Engineer: A methionine with leucines nearby sits amid the site on our target, a PilZ domain-containing protein from Acidobacteriota.

The target sequence is: MEERRQTERVKVALDARWEGVLAQCSGTVVDLSITGCFILTPDQVQPKELIRIEIALPSSGQLYLWGEVVYQVSEMGFALRFTGMEDTEQAMLELLMNYLHEAESELQTCA

The starting minibinder, 70 residues long, is: QEEEEEAEEAMLRFLLSFKEFFEELLEEAEEEGDEEVEQIRSDLETIDFFIPQQRRRVRRARRRRRRRQQ

Predicted structure:
């Protein structure tokens, strides 16, 4: 029951606030996985920059995660790899991913 | 950082809110006879397992903040 590279990505549109070294900004998480995400934002970041991100959830809660910038796509956003996750954060992110994945599948079957 | 306590408190609020959300999902699934009932119950058990651990993390963060005041 094991997939290669165990990275599953779900297309989402979650509001986020993030804090880098120099600035606090907002953006939209559009690609979420257990190991990272992509954030749409016009603001600049640096590779390896430490980011604290607060992701707004459909349940009106907010998930706090730390991450490190992997790469930036000019004028679009950046990829973040989650770091420093303890068992609590990982388990909750897994639950969230399972829920989001099921919601996506149900939409497809309704068509 | 000095925002550690706030982050840990926010994560606790997240866990409690997430539990409430899954409880609503469970209620709906039970009324509809949905096969996902067992999975939702398992998810709730997982959330409940981590809540006391997160409460301890909040208490640790509060102690660290208080020690800096001395």
């Amino acid at each position: 029951m094991e997939e290669r590279r165990q990275t599953e990505r779900v297309k989402v549109a979650l509001d986020a606030r993030w804090e880098g070294v120099l600035a606090q900004c907002s953006g939209t998480v559009v690609d979420l996985s257990i190991t990272g995400c992509f954030i749409l934002t016009p603001d600049q970041v640096q590779p390896k920059e430490l980011i604290r991100i607060e992701i707004a959830l459909p349940s009106s809660g907010q998930l706090y995660l730390w991450g490190e910038v992997v790469y930036q796509v000019s004028e679009m956003g950046f990829a973040l790899r989650f770091t420093g996750m303890e068992d609590t954060e990982q388990a909750m992110l897994e639950l969230l991913m399972n829920y989001l994945h099921e919601a996506e599948s149900e939409l497809q079957t309704c068509a | 950082q000095e925002e550690e306590e706030e982050a840990e408190e926010a994560m606790l609020r997240f866990l409690l809110s997430f539990k409430e959300f899954f409880e609503e999902l469970l209620e709906e699934a039970e009324e509809e006879g949905d096969e996902e009932v067992e999975q939702i119950r398992s998810d709730l058990e997982t959330i409940d397992f981590f809540i006391p651990q997160q409460r301890r993390r909040v208490r640790r963060a509060r102690r660290r903040r208080r020690r800096r005041q001395q």

How do they meet?

Analyst: All structures and binding outcomes here are computed predictions, not measurements. That methionine is the target's M92, part of a hydrophobic surface with L57, L63, L95 and L96. The binder covers it with M11, F14, L15 and F18 from helix 1, and D43, T46 and I47 from helix 2. Each trial makes replacements in the best binder so far, the template.

Engineer: What does E3Q+F50T do?

Analyst: It is predicted to weaken binding. In helix 1, neutral Q3 loses the salt bridge E3 makes with target R52. In helix 2, F50 lies against target D87, T88 and A91, while the smaller threonine reaches only T88. Either loss could matter, and the starting design stays the template.

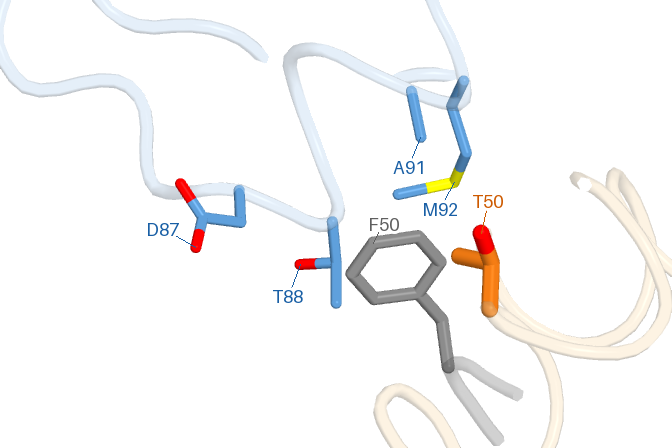
F50T beside target D87, T88, A91 and M92, with the old side chain gray, the new one orange and target residues blue. These views use one predicted model apiece and draw its polar contacts as dashes; some don't hold up in repeat predictions, and the text doesn't count them.

Engineer: And S17H, in helix 1?

Analyst: The predicted effect is strongly negative. Serine only grazes the target loop at S60 and G61, and histidine grazes S59 and S60, but the binder shifts and its F14 loses target Q62. There may be too little room for a ring beside this loop.

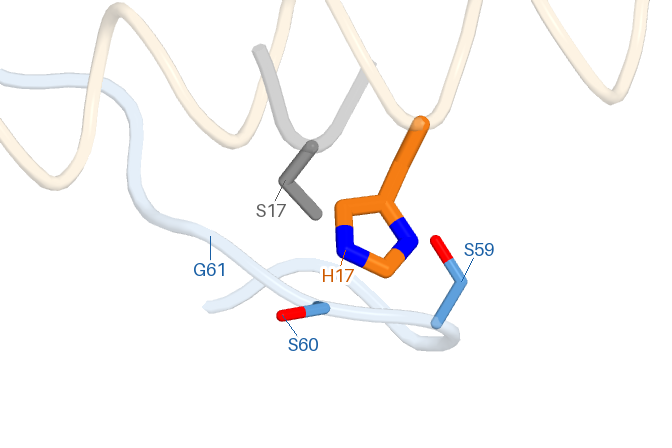
S17H with target S59, S60 and G61.

Engineer: How about L15F+F18H+D43L?

Analyst: That variant is far less likely to bind, by the model. In the template, L15 touches target T88 and M92, F18 touches M92, L95 and L96, and D43 touches L95. The variant has no reliable placement. Polar histidine may suit that greasy patch poorly, but the replacements cannot be judged separately.

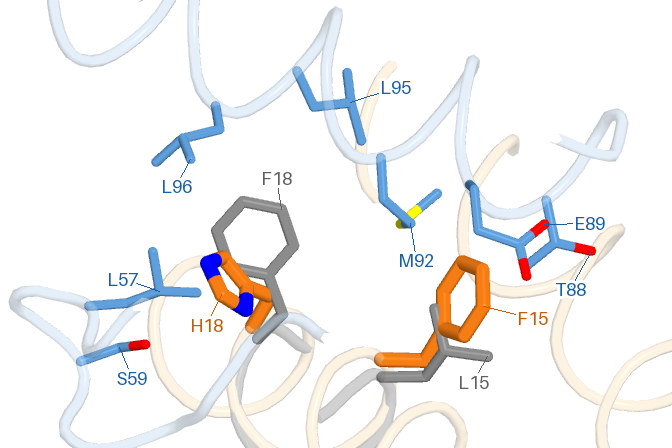
F18H and L15F, overlaid on the template's pose, with target L57, M92, L95 and L96.

Engineer: What happens with M11S+L15Q?

Analyst: It is expected to reduce affinity sharply. Binder M11 and L15 both cover target T88 and M92, with M11 also reaching L63 and E89. No convincing complex emerges with serine and glutamine, plausibly because polar groups are costly to bury against hydrophobic ones.

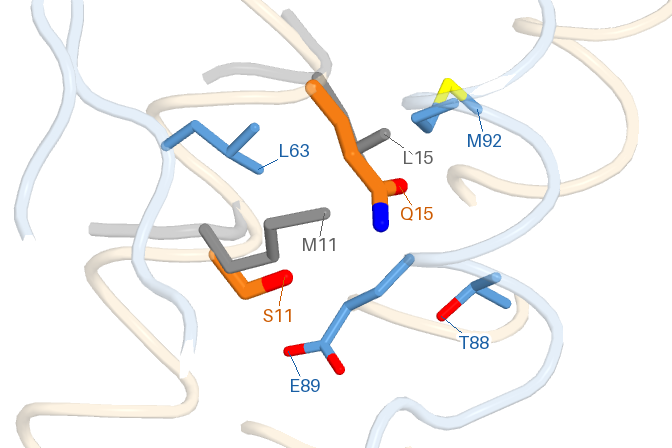
M11S and L15Q near target L63, T88, E89 and M92.

Engineer: And E3P+L15A+S17D?

Analyst: Binding is predicted to weaken greatly, leaving the binder's position uncertain. Proline cannot keep the salt bridge to target R52, alanine offers M92 less surface than leucine does, and aspartate brings a charge beside the target's S60 loop. Any of these might contribute.

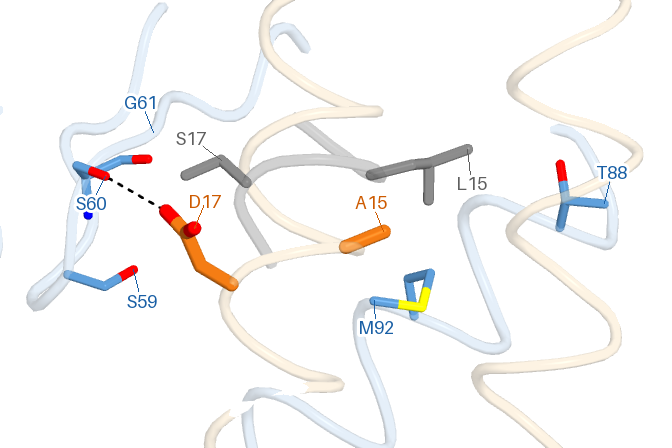
S17D and L15A with target S59, S60, G61, T88 and M92.

Engineer: What about F21L, further along helix 1?

Analyst: This is predicted to strengthen binding, and it becomes the template. Phenylalanine touches target S59 and Y99, whereas leucine keeps only Y99. Binder S17 gains a hydrogen bond to the backbone of target S60, and binder F14 reaches L96, though some contacts elsewhere go. The smaller side chain may let the helix settle better against the loop.

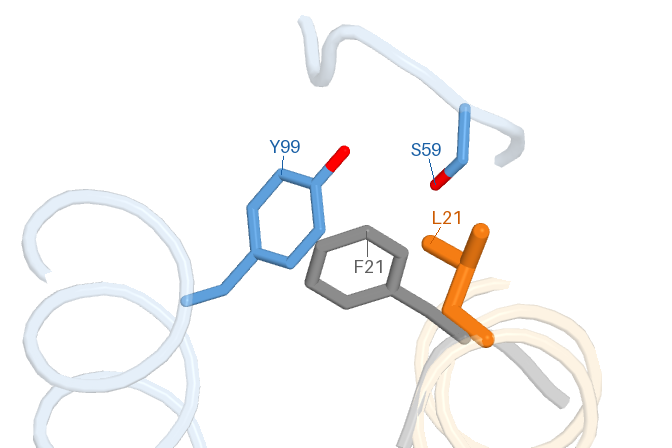
F21L beside target S59 and Y99, with the old binder laid onto the new pose.

Engineer: What does E35I do?

Analyst: Predicted binding is essentially unchanged, so the template stays. Position 35 lies in the loop between the binder's helices, where neither glutamate nor isoleucine makes lasting contact with the target. That probably explains the indifference.

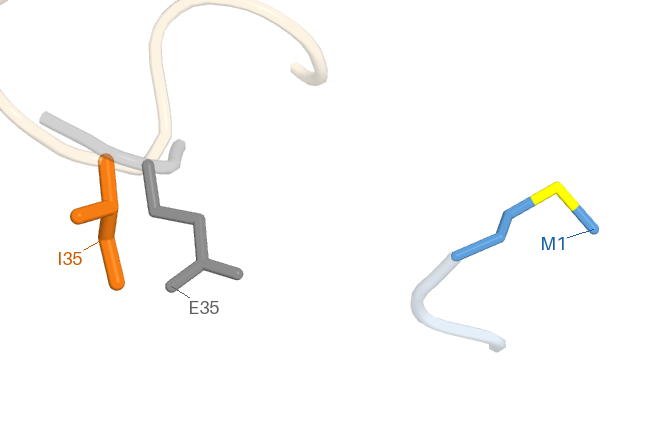
E35I, shown with target M1.

Engineer: And D43V?

Analyst: The predicted effect is large and negative. In the template, D43 rests against target L95 and hydrogen-bonds to N98. Valine's side chain cannot make that bond, and the variant finds no dependable bound arrangement. Since this replacement stands alone, it suggests that the polar contact matters, although valine's poorer fit in helices could contribute.

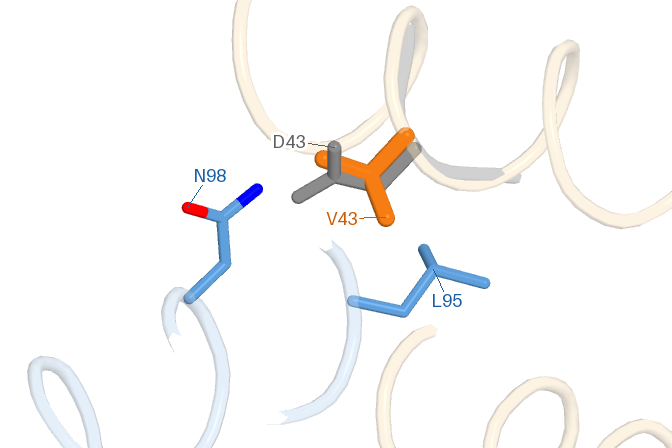
D43V, overlaid on the template's pose, with target L95 and N98.

Engineer: How does A7E+F14R+F18G fare?

Analyst: By the model, it is much less likely to bind, and its placement is unresolved. In the template's helix 1, A7 touches target Y64, F14 nestles among L57, L63, M92 and L96, and F18 covers L95, L96 and Y99. Arginine would bury a charge and glycine would leave a gap. Both are plausible causes, and they obscure any effect of A7E.

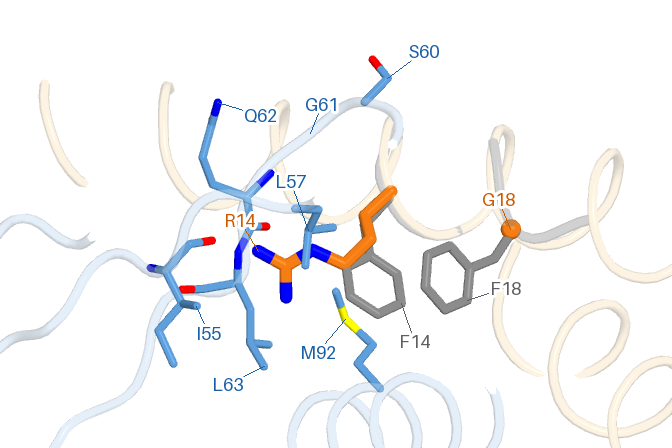
F14R and F18G, overlaid on the template's pose, near target L57, Q62, L63 and M92.

Engineer: What about R13Y+F14I+E35M?

Analyst: This is expected to reduce affinity greatly. The binder gives up R13, which hydrogen-bonds from helix 1 to target Q62, along with the F14 ring, and no trustworthy complex results. Isoleucine is hydrophobic but may fill the space poorly. Position 35, lacking steady contacts, seems the least likely cause.

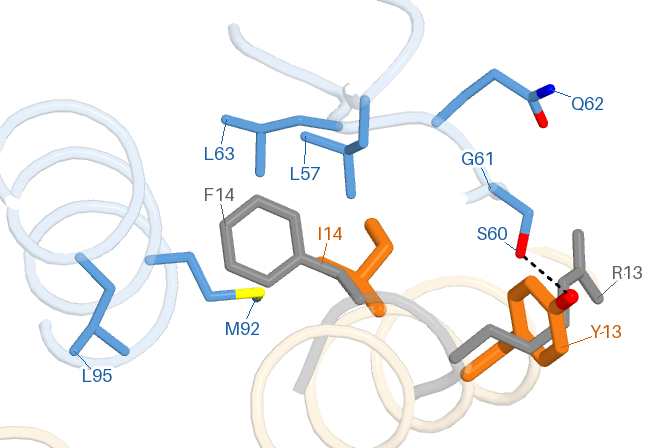
F14I and R13Y with target L57, Q62, L63 and M92.

Engineer: And L21A?

Analyst: It is predicted to weaken binding, so leucine stays. Alanine still touches target Y99, and binder L25 now does too, so the contacts alone do not explain the result. A methyl group may simply cover less of the tyrosine.

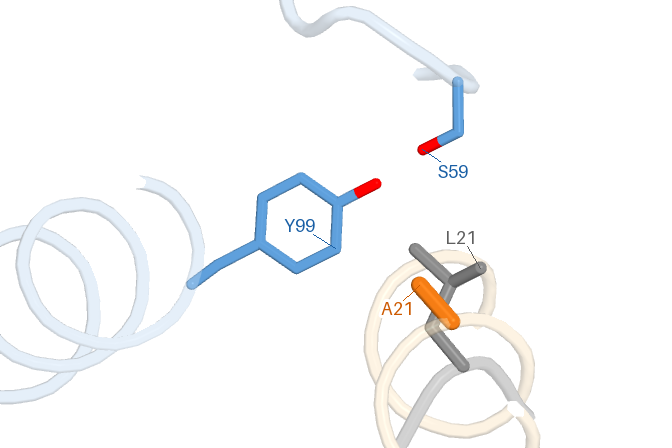
L21A beside target S59 and Y99.

Engineer: What comes of A10E+F14K+Q39E?

Analyst: A strongly negative predicted effect, with no clear docking position. In the template, A10 sits against target Q62, F14 fills the hydrophobic patch, and Q39 in helix 2 just brushes target N98. Lysine's charge probably suits that patch badly, and glutamate may crowd position 10, but neither is tested alone.

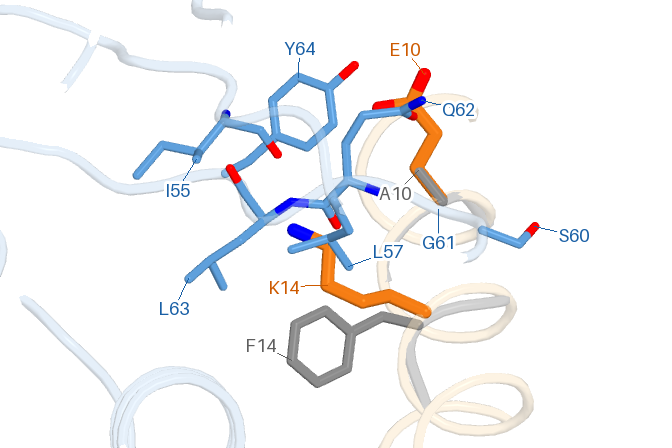
F14K and A10E, overlaid on the template's pose, with target L57, Q62, L63 and Y64.

Engineer: How about L15M+F22L+F50Y?

Analyst: Expected affinity stays about level, and the template is kept. Binder M15 adds target T88 to its M92 contact, L22 in helix 1 touches Y99 as F22 does, and Y50 adds M92. Meanwhile binder A7 loses target Y64, and M11 loses M92. These replacements preserve much of the hydrophobic character, and the gains and losses may cancel.

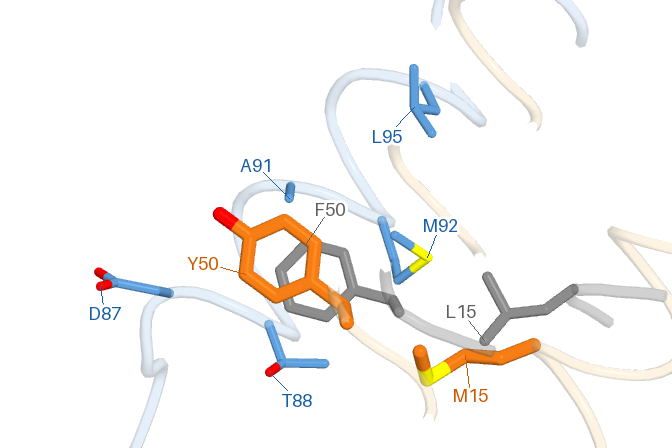
F50Y and L15M near target D87, T88, A91 and M92.

Engineer: And F18L+E35P+F50Y?

Analyst: This is expected to enhance affinity, and all three enter the template. Binder L18 keeps target L95 and trades L96 and Y99 for L57, while F14 gains target G61 and Q62. Y50 keeps target T88 and A91 but not D87, and P35 has no stable partner on the target. Leucine may seat helix 1 better, though the credit cannot be divided.

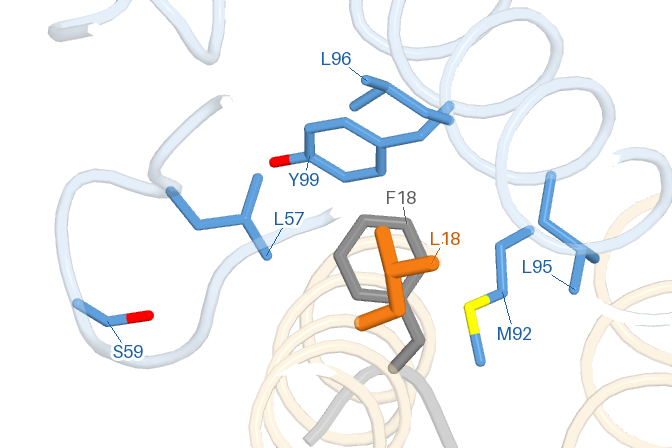
F18L among target L57, M92, L95, L96 and Y99.

Engineer: What does S17Y+F22Y+Y50F do?

Analyst: It is predicted to weaken binding substantially. Y17 leans on target P58 and S59 in place of serine's hydrogen bond to the S60 backbone. Y22 only skims target L95, N98 and Y99, where F22 sits snugly, and F50 keeps A91 but loses T88. The binder shifts, as with S17H, again suggesting that a ring fits poorly at 17.

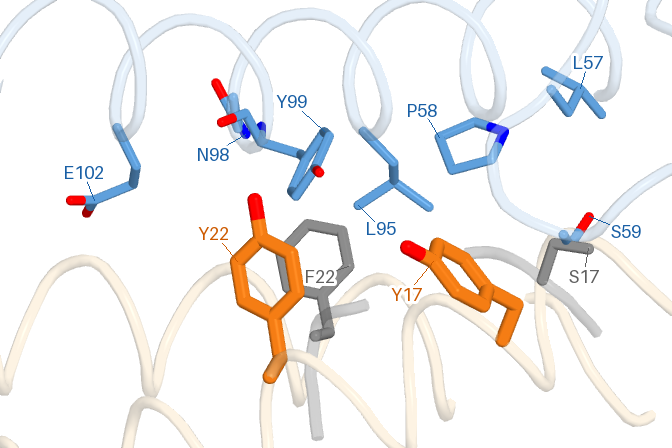
F22Y and S17Y with target P58, S59, L95, N98 and Y99.

Engineer: What about F22L+D43H+I47V?

Analyst: Binding is far less likely, by the model, and no credible arrangement appears. All three original residues touch target L95, and D43 also hydrogen-bonds to N98. F22L is tolerated in an earlier combination, whereas D43V alone is not, so I suspect the loss of aspartate, without excluding the other replacements.

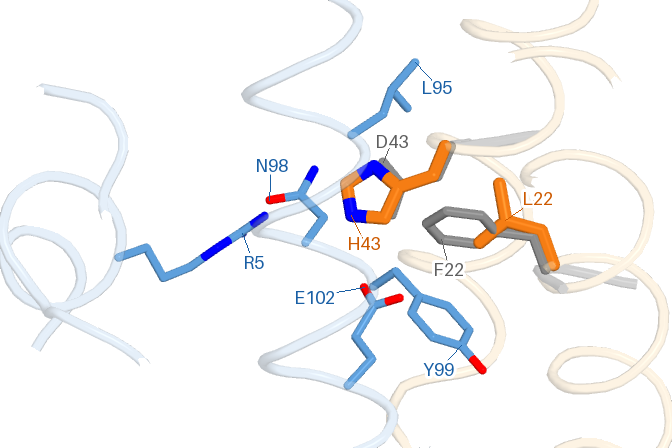
D43H and F22L, overlaid on the template's pose, near target L95, N98 and Y99.

Engineer: And I47L+R57H, both in helix 2?

Analyst: The predicted effect is negative. Leucine touches target L95 as isoleucine does, but histidine loses the salt bridge from binder R57 to target E86. A backbone hydrogen bond between binder A10 and target Q62 also goes. The shorter, mostly neutral histidine is a plausible cause, though leucine's shape may matter too.

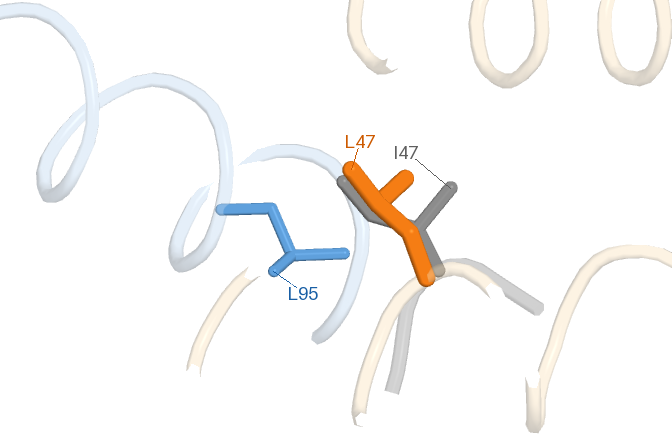
I47L beside target L95.

Engineer: How does A7E+L21F fare?

Analyst: It is predicted to strengthen binding and becomes the template. E7 keeps alanine's contact with target Y64 and adds a salt bridge to R52. F21 keeps target Y99 and also reaches E102. Since F21L alone is favorable earlier, either the salt bridge outweighs a cost at 21, or phenylalanine fits better now that nearby position 18 is smaller.

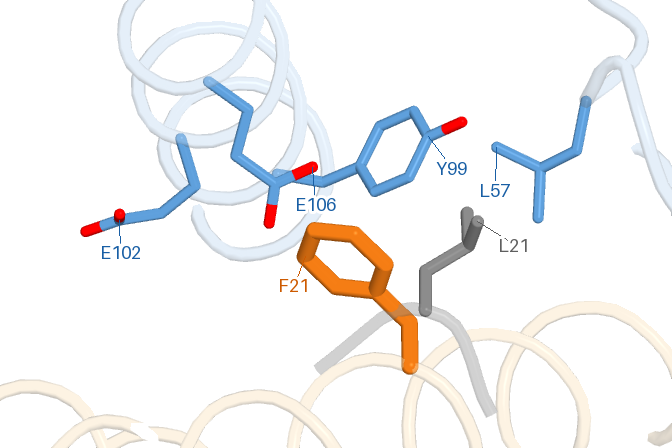
L21F with target L57, Y99, E102 and E106.

Engineer: Which design is best overall?

Analyst: That one, which is predicted to bind far better than the start. It carries A7E+F18L+E35P+F50Y, with position 21 back to phenylalanine.

Its sequence is: QEEEEEEEEAMLRFLLSLKEFFEELLEEAEEEGDPEVEQIRSDLETIDFYIPQQRRRVRRARRRRRRRQQ

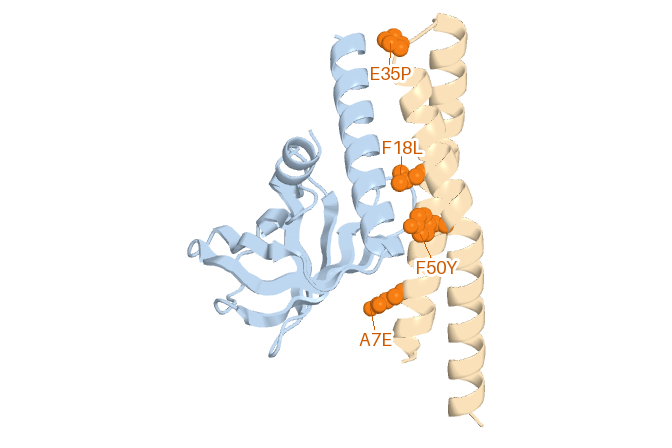
The whole final complex, with the target pale blue, the binder pale orange and side chains that differ from the start as orange spheres.

Engineer: So what does this target want from a binder?

Analyst: The predictions favor a hydrophobic face on helix 1. F14 sits among target L57, L63, M92 and L96, with M11 and L15 covering M92 and L18 reaching L57, L95 and Y99. Binder positions 21 and 22 suit leucine or phenylalanine against target Y99. From helix 2, T46 and I47 meet target L95, and an aromatic ring at 50 covers T88 and A91.

Around that core, they favor matched polar partners: binder E7 with target R52, R13 with Q62, a small serine at 17 with the S60 backbone, D43 with N98, and R57 with E86. Binder loop position 35 appears permissive.

Single replacements argue for avoiding histidine at 17, alanine at 21 and valine at 43. The predictions also disfavor charged, polar or tiny side chains at 11, 14, 15 and 18, although that evidence comes entirely from combined replacements.